Designing a minibinder for a tyrosine phosphatase domain protein

The target is a tyrosine specific protein phosphatases domain-containing protein.

Target sequence: MTSANFGRIVDGGPLFGACRPGHLGGDLGEWTEILETNGVSAVLCLLSEREASRWGMPASYDATFDTAHVPIRDRHLPDVDRLRNAVEFVEGTTADGGRVVLHCNAGLGRTGVVAAGWVARSWDCSPEAAIEAVEARPWPRAPREAIRDGNATKEELYELLERI

Starting binder sequence: NKEELKKKIKETMNDTEDSKSMMKDVLFLLESPGATGEQIDYLIAFFKELAKESPEYKELYELLKELRAQ

Modelled complex:
Amino acid sequence: MTSANFGRIVDGGPLFGACRPGHLGGDLGEWTEILETNGVSAVLCLLSEREASRWGMPASYDATFDTAHVPIRDRHLPDVDRLRNAVEFVEGTTADGGRVVLHCNAGLGRTGVVAAGWVARSWDCSPEAAIEAVEARPWPRAPREAIRDGNATKEELYELLERI
Amino acid sequence: NKEELKKKIKETMNDTEDSKSMMKDVLFLLESPGATGEQIDYLIAFFKELAKESPEYKELYELLKELRAQ
């Protein structure tokens, strides 16, 4: 099965991560079916403006899902306003009982940062605890990607997660 | 084993930004303490498709299958 790198952020939670349609094979129809089978009604696209234009997203699926687009530069951190907007979309959807997918290109780095922001607010926990939860099984995401790539510091990530 | 797989991944990285980005993602998943058999199965399927056109991915595909069998 050409999967979407699809999985829950935390056990029993309403938030999922995924790669973009077509990133690791498959097509939009297969990607859509994975989301629908898991009861996902909303998608938050984290692709940069350039990536969104290149791949025609979220327009390609916005008739199927309640969608929002919060562009984040690949392998970088968002600013605080963008992270807050992303987390607020997730909170709004999940408060109504909805299920949400976050995706970027691979579903790891930018997806991981937004997921950590949501966990930090939902659990009222430290940046360390939120990052650990997002990196844990069953479907680890990579909230420290920008740090690993040398595009941000640990302090910048922690401050970002604290300010939202 | 994981070390042999990591070595092959680094050798397979090429000069394209897409290839480098993809291999960094694969390395992250393999180094994660939370990596699951389901994630390894996902990578196996992906590299199976790539190996049809690019023989350098065939060895990665085979190493992932060995890792999964452990």

All structures and binding outcomes here are computational predictions, and none has been measured.

1. What does A35V+T36S do in a loop of the binder? It leaves predicted binding about the same, so the starting design remains the running best. Valine adds bulk and serine removes a methyl group, but the binder cannot be placed reliably on the target either before or after these mutations.

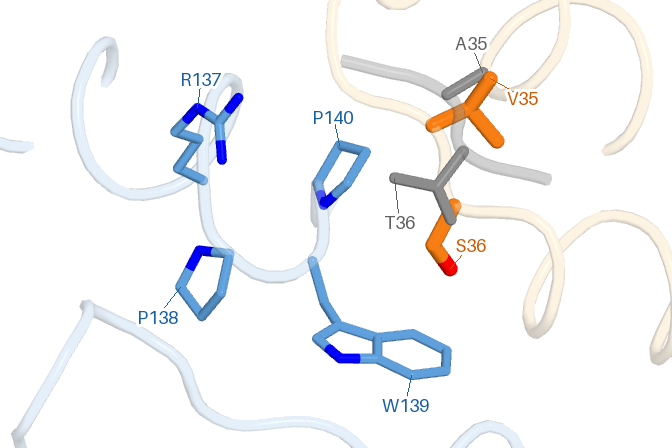
A35V+T36S near target R137, P138, W139 and P140, with old side chains in gray, new ones in orange and target residues in blue. Here and below, any dashes link polar atoms that lie close in one sampled model; the text goes by what most predictions agree on, which may be fewer bonds.

2. How does Q39K+Y42F+L43I+F46L, all in helix 3, fare? It far outperforms the start in silico and becomes the running best. The binder now has a defined position: K39 rests against target P140, F42 against target N5, L24 and L108, and L46 against target L24, while I43 makes no consistent contact. Losing the tyrosine hydroxyl may suit position 42 to its leucine-lined site, though no single mutation can take the credit.

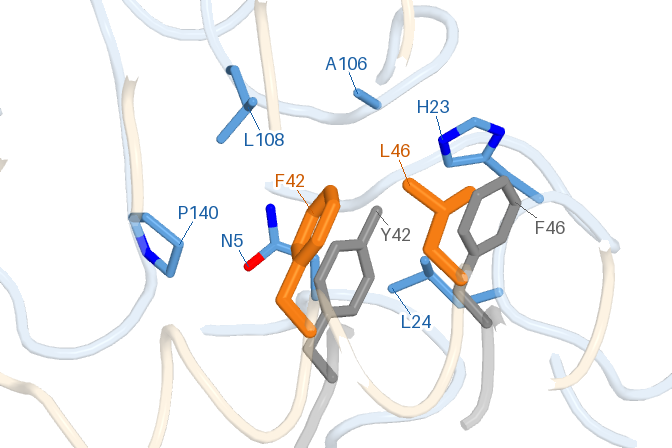
Y42F+F46L near target N5, L24, L108 and P140, with the old binder overlaid on the new pose.

3. What happens with D41E+F42P+L46A+E49V in the same helix? These mutations are predicted to diminish binding sharply. In the running best, D41 touches target T2, and F42, L46 and E49 gather around target L24. The variant has no dependable placement, plausibly because proline disrupts the helix and alanine offers less nonpolar surface than leucine.

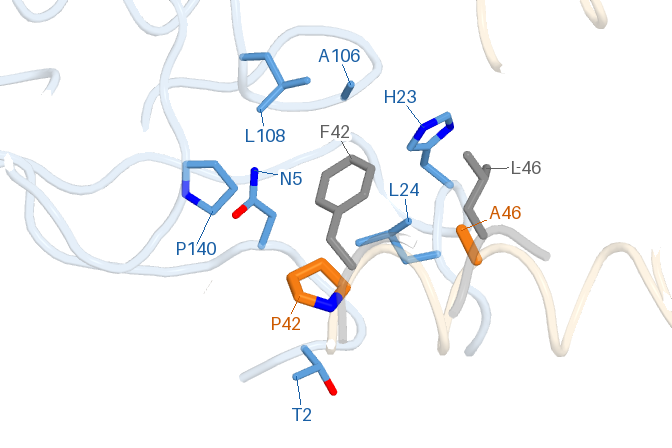
F42P+L46A overlaid on the earlier pose, near target N5, L24 and L108.

4. How does S21H+F28H+F42G+E49W, spanning helices 2 and 3, compare? It underperforms the running best by a wide margin in silico. Previously, binder S21 hydrogen-bonds to target R75, F28 lies against target A142 and R148, and E49 meets target L24 and G25. No clear interface remains. Glycine removes the F42 ring, and the larger side chains at 21 and 49 may crowd the target's loops.

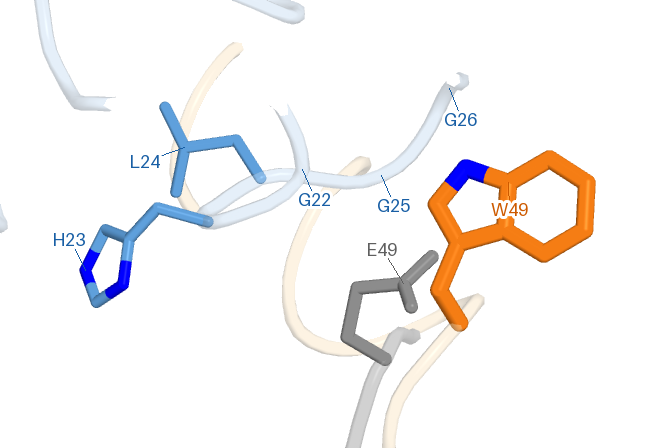
E49W overlaid on the earlier pose, beside target residues G22 to G26.

5. What is the effect of D25E+F28S+A35V+F42A? Predicted binding falls steeply. In the running best, D25 of helix 2 forms a salt bridge with target R75 and touches target L108, while loop residue A35 meets target P138. The variant's position is uncertain. Glutamate keeps the charge, so losing both aromatic rings seems a likelier cause, although its extra length could also matter.

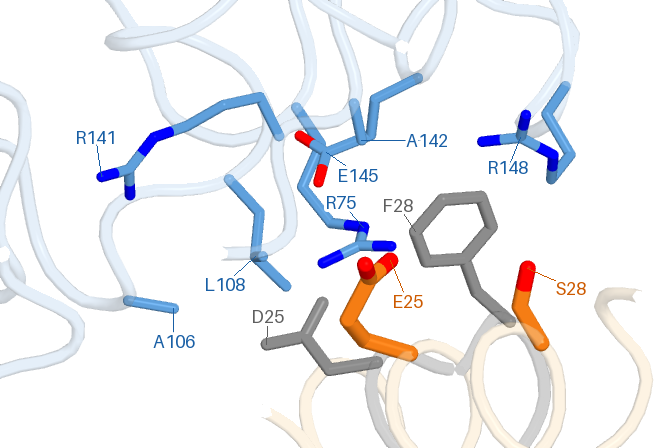
D25E+F28S overlaid on the earlier pose, near target R75, L108, A142, E145 and R148.

6. Where does N14D+E31K+F42K+A45K leave the binder? It falls far behind the running best in silico, with no reliable fit to the target. Binder N14, in a loop, and E31, in helix 2, have no consistent partners beforehand, whereas F42 and A45 both touch target L24. Lysines at 42 and 45 would bring charge against that nonpolar side chain, which is probably unfavorable.

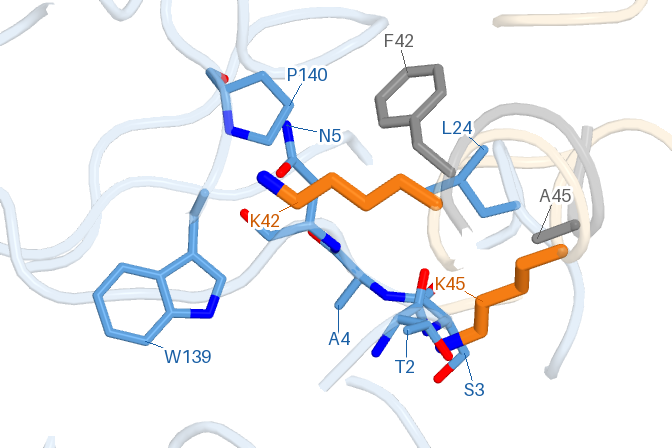
F42K+A45K overlaid on the earlier pose, near target N5, L24 and P140.

7. What comes of F28A+L29K+A35L+F42Q? The design is predicted to bind much more weakly, and its placement is unresolved. In the running best, L29 of helix 2 lies against target P140, while F28 and F42 supply aromatic contacts. Shrinking F28, charging position 29 and making position 42 polar likely strips away much of the binder's hydrophobic face.

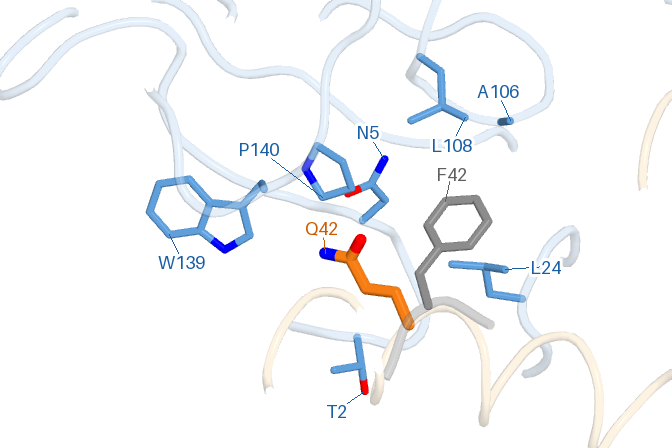
F42Q overlaid on the earlier pose, near target N5, L24, A106 and L108.

8. How does D18Y+S21N+L29P+E49F perform? It underperforms heavily in silico. Before the change, D18 of binder helix 2 forms a salt bridge with target R54, and S21 bonds to target R75. Afterward, no trustworthy arrangement emerges. Tyrosine cannot supply the negative charge and proline may distort helix 2, so the design says little about E49F itself.

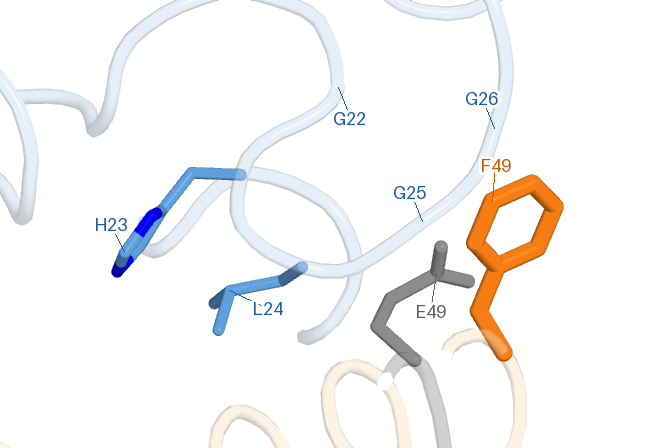
E49F overlaid on the earlier pose, beside target residues G22 to G26.

9. What does the pair D25A+F42M do? It is predicted to diminish binding greatly, leaving the binder without a settled position. Alanine cannot form the salt bridge with target R75. Methionine stays nonpolar but is flexible and lacks the flat ring that meets target N5, L24 and L108. Either loss, or both, could be responsible.

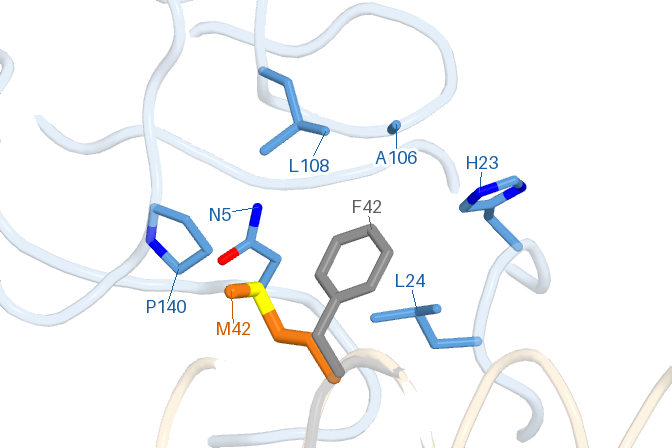
F42M overlaid on the earlier pose, near target N5, L24, A106 and L108.

10. What happens with K6I+I40L, in helices 1 and 3? The pair is predicted to boost binding and is carried forward in the new running best. Neither position contacts the target consistently, before or after. Elsewhere, binder S21 gains a hydrogen bond to target D74 and binder M22 meets target H23, while binder E49 loses contact with target L24. The helices may settle differently, but no direct contact explains the gain.

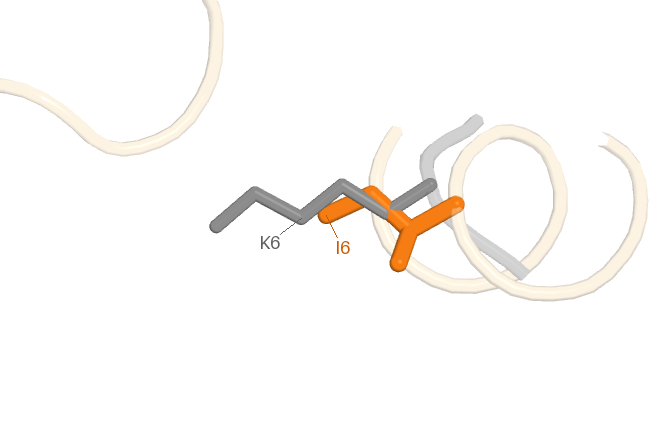
K6I, with no target residue close enough to be drawn.

11. How does F28L+A35D compare with this running best? It underperforms greatly in silico. Binder L28 keeps the contacts with target A142 and R148 and adds target E145, while position 35 has no steady partner in either design. Binder L29 reaches target L108, and binder T36 hydrogen-bonds to the backbone of target P138. However, binder S21 loses target D74 and binder K39 loses target P140, and these losses may outweigh the additions.

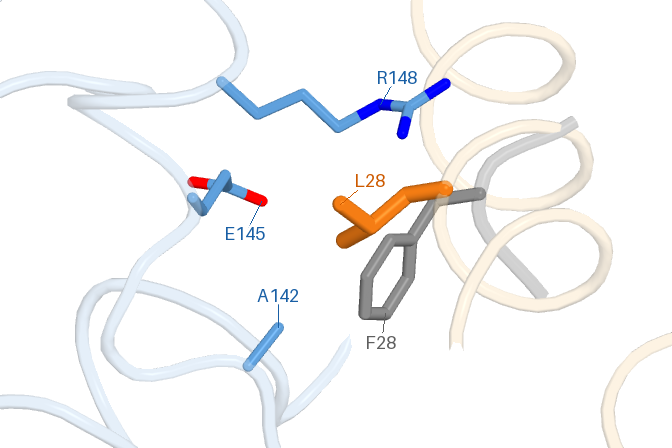
F28L beside target A142, E145 and R148.

12. What follows from M22K+F28L, both in helix 2? Predicted binding is diminished, so the running best stands. Binder K22 still touches target H23 and now bonds to its backbone, but brings positive charge close to target R20. Binder D18 switches its salt bridge from target R54 to R20. As in design 11, L28 adds target E145 while the S21 bond to target D74 and the K39 contact with target P140 disappear. The repetition points toward F28L, though that mutation is not tested alone.

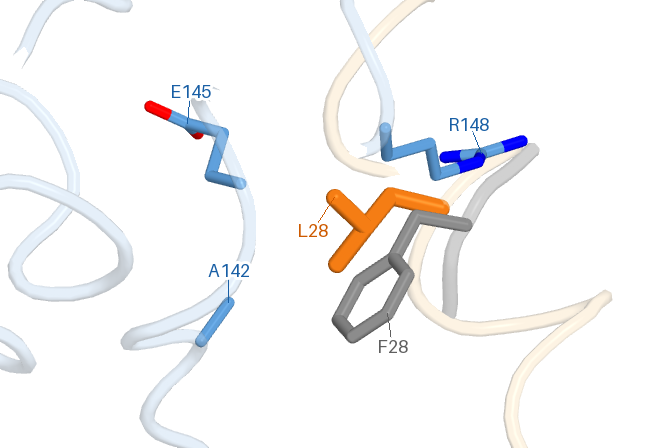
F28L with neighboring target residues A142, E145 and R148.

13. What is the result of S21A+K24L+L46H+E49S? Computed binding drops a long way, and the interface is no longer well defined. Replacing K24 in binder helix 2 removes a like charge near target R75, which might be expected to help. Yet A21 has no hydroxyl to bond with target D74 and R75, and the more polar H46 may suit target L24 less well than leucine does.

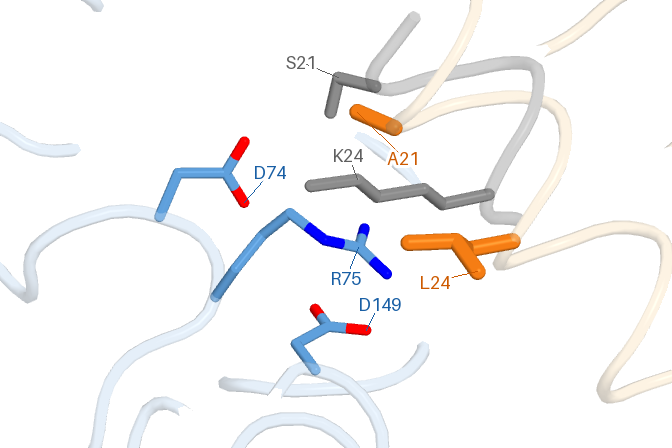
S21A+K24L near target D74, R75 and D149.

14. How does S21W+K24Y+F28Y+F42I fare? It strongly underperforms the running best in silico, with no convincing placement. Large rings at 21 and 24 may crowd target D74 and R75, where the small serine fits. Tyrosine at 28 adds a hydroxyl near target A142, and branched isoleucine may not fill the space that F42 occupies among target N5, L24, A106 and L108.

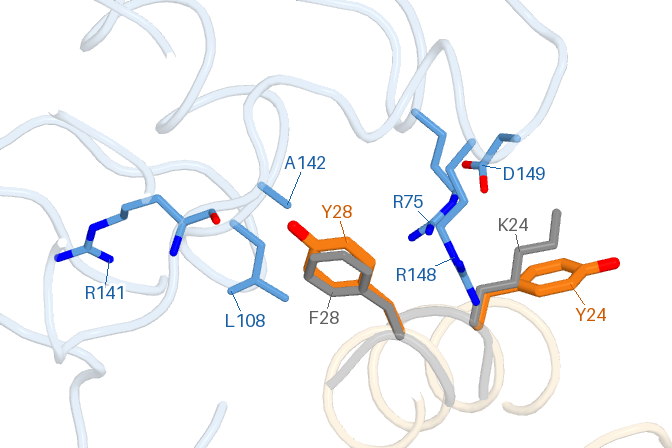
K24Y+F28Y overlaid on the earlier pose, near target R75, A142 and R148.

15. What does the charge swap E38K+K39E do in helix 3? It is predicted to diminish binding severely. Where binder E38 touches target P138, K38 also reaches target W139 and P140 and bonds to the backbone of target E135 and R137. Binder F42 gains target P140 and E49 regains target L24, but binder positions 29 and 39 both lose P140. How the binder sits against this loop may matter more than adding contacts to it.

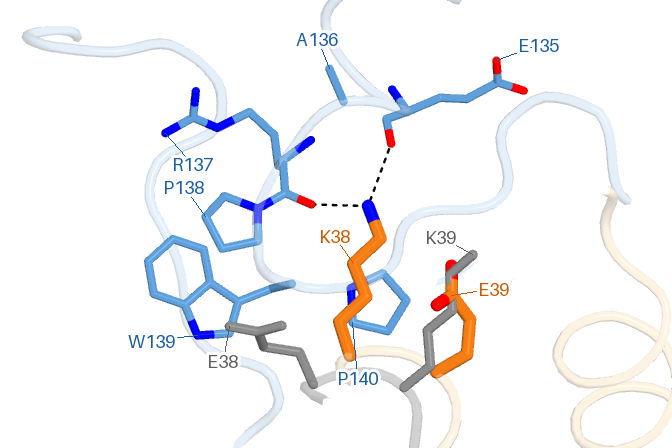
E38K+K39E beside target residues E135 to P140.

16. What happens with S21P+L29F+E31G+A45V? The design trails the running best badly in silico and cannot be positioned with confidence. In the running best, E31 now forms a salt bridge with target R148, while A45 only grazes target L24. Glycine removes that charge, proline removes the S21 hydroxyl, and both may destabilize helix 2. Phenylalanine at 29 could also be too large beside target P140.

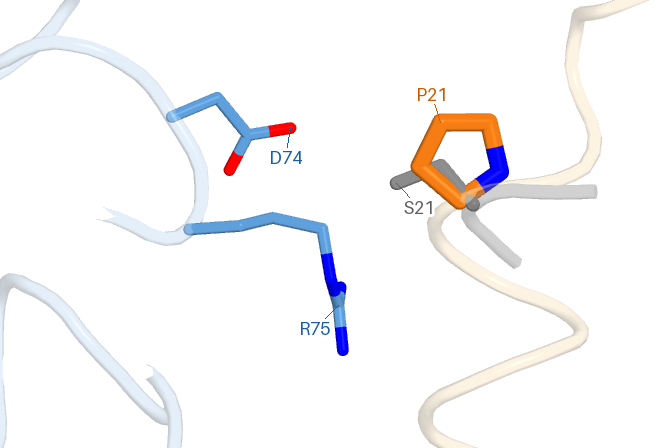
S21P overlaid on the earlier pose, beside target D74 and R75.

The best design overall is design 10, which carries K6I+Q39K+I40L+Y42F+L43I+F46L. It far outperforms the start in silico and has a confidently predicted interface.

Final binder sequence: NKEELIKKIKETMNDTEDSKSMMKDVLFLLESPGATGEKLDFIIALFKELAKESPEYKELYELLKELRAQ

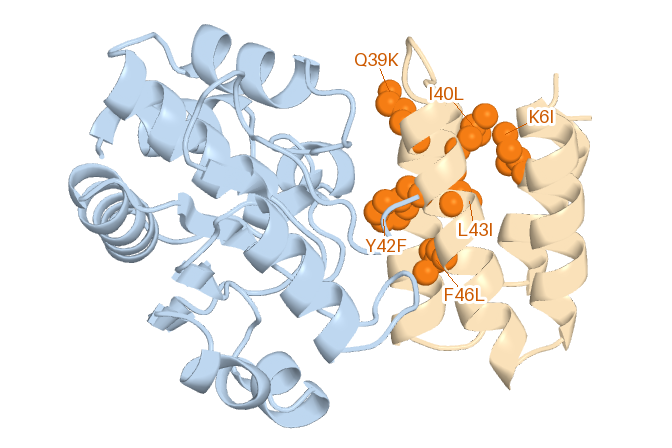
The whole final complex, with the target in pale blue, the binder in pale orange and side chains that differ from the start as orange spheres.

The predictions favor a binder that meets this target with helices 2 and 3. On helix 3, they favor phenylalanine at 42 against target N5, L24, A106 and L108, and leucine at 46 against target L24. Binder E38 and K39 lie along target P138 and P140, and binder E49 touches target G25. Every design that replaces F42 is predicted to bind far more weakly, although each carries other mutations too.

On helix 2, the predictions favor acidic side chains facing the target's arginines: D18 with target R54, D25 with target R75 and E31 with target R148. A small hydrogen-bonding serine at 21 suits target D74 and R75. Nonpolar side chains complete this face, with M22 on target H23, F28 on target A142 and R148, and L29 on target P140.

The predictions argue against proline or glycine in the contacting helices, small or polar replacements for the two phenylalanines, lysine at 22 near target R20, and swapping the charges at 38 and 39. Because the mutations always come in groups, these preferences are inferences. Added contacts do not guarantee better predicted binding, and positions away from the interface can still improve it.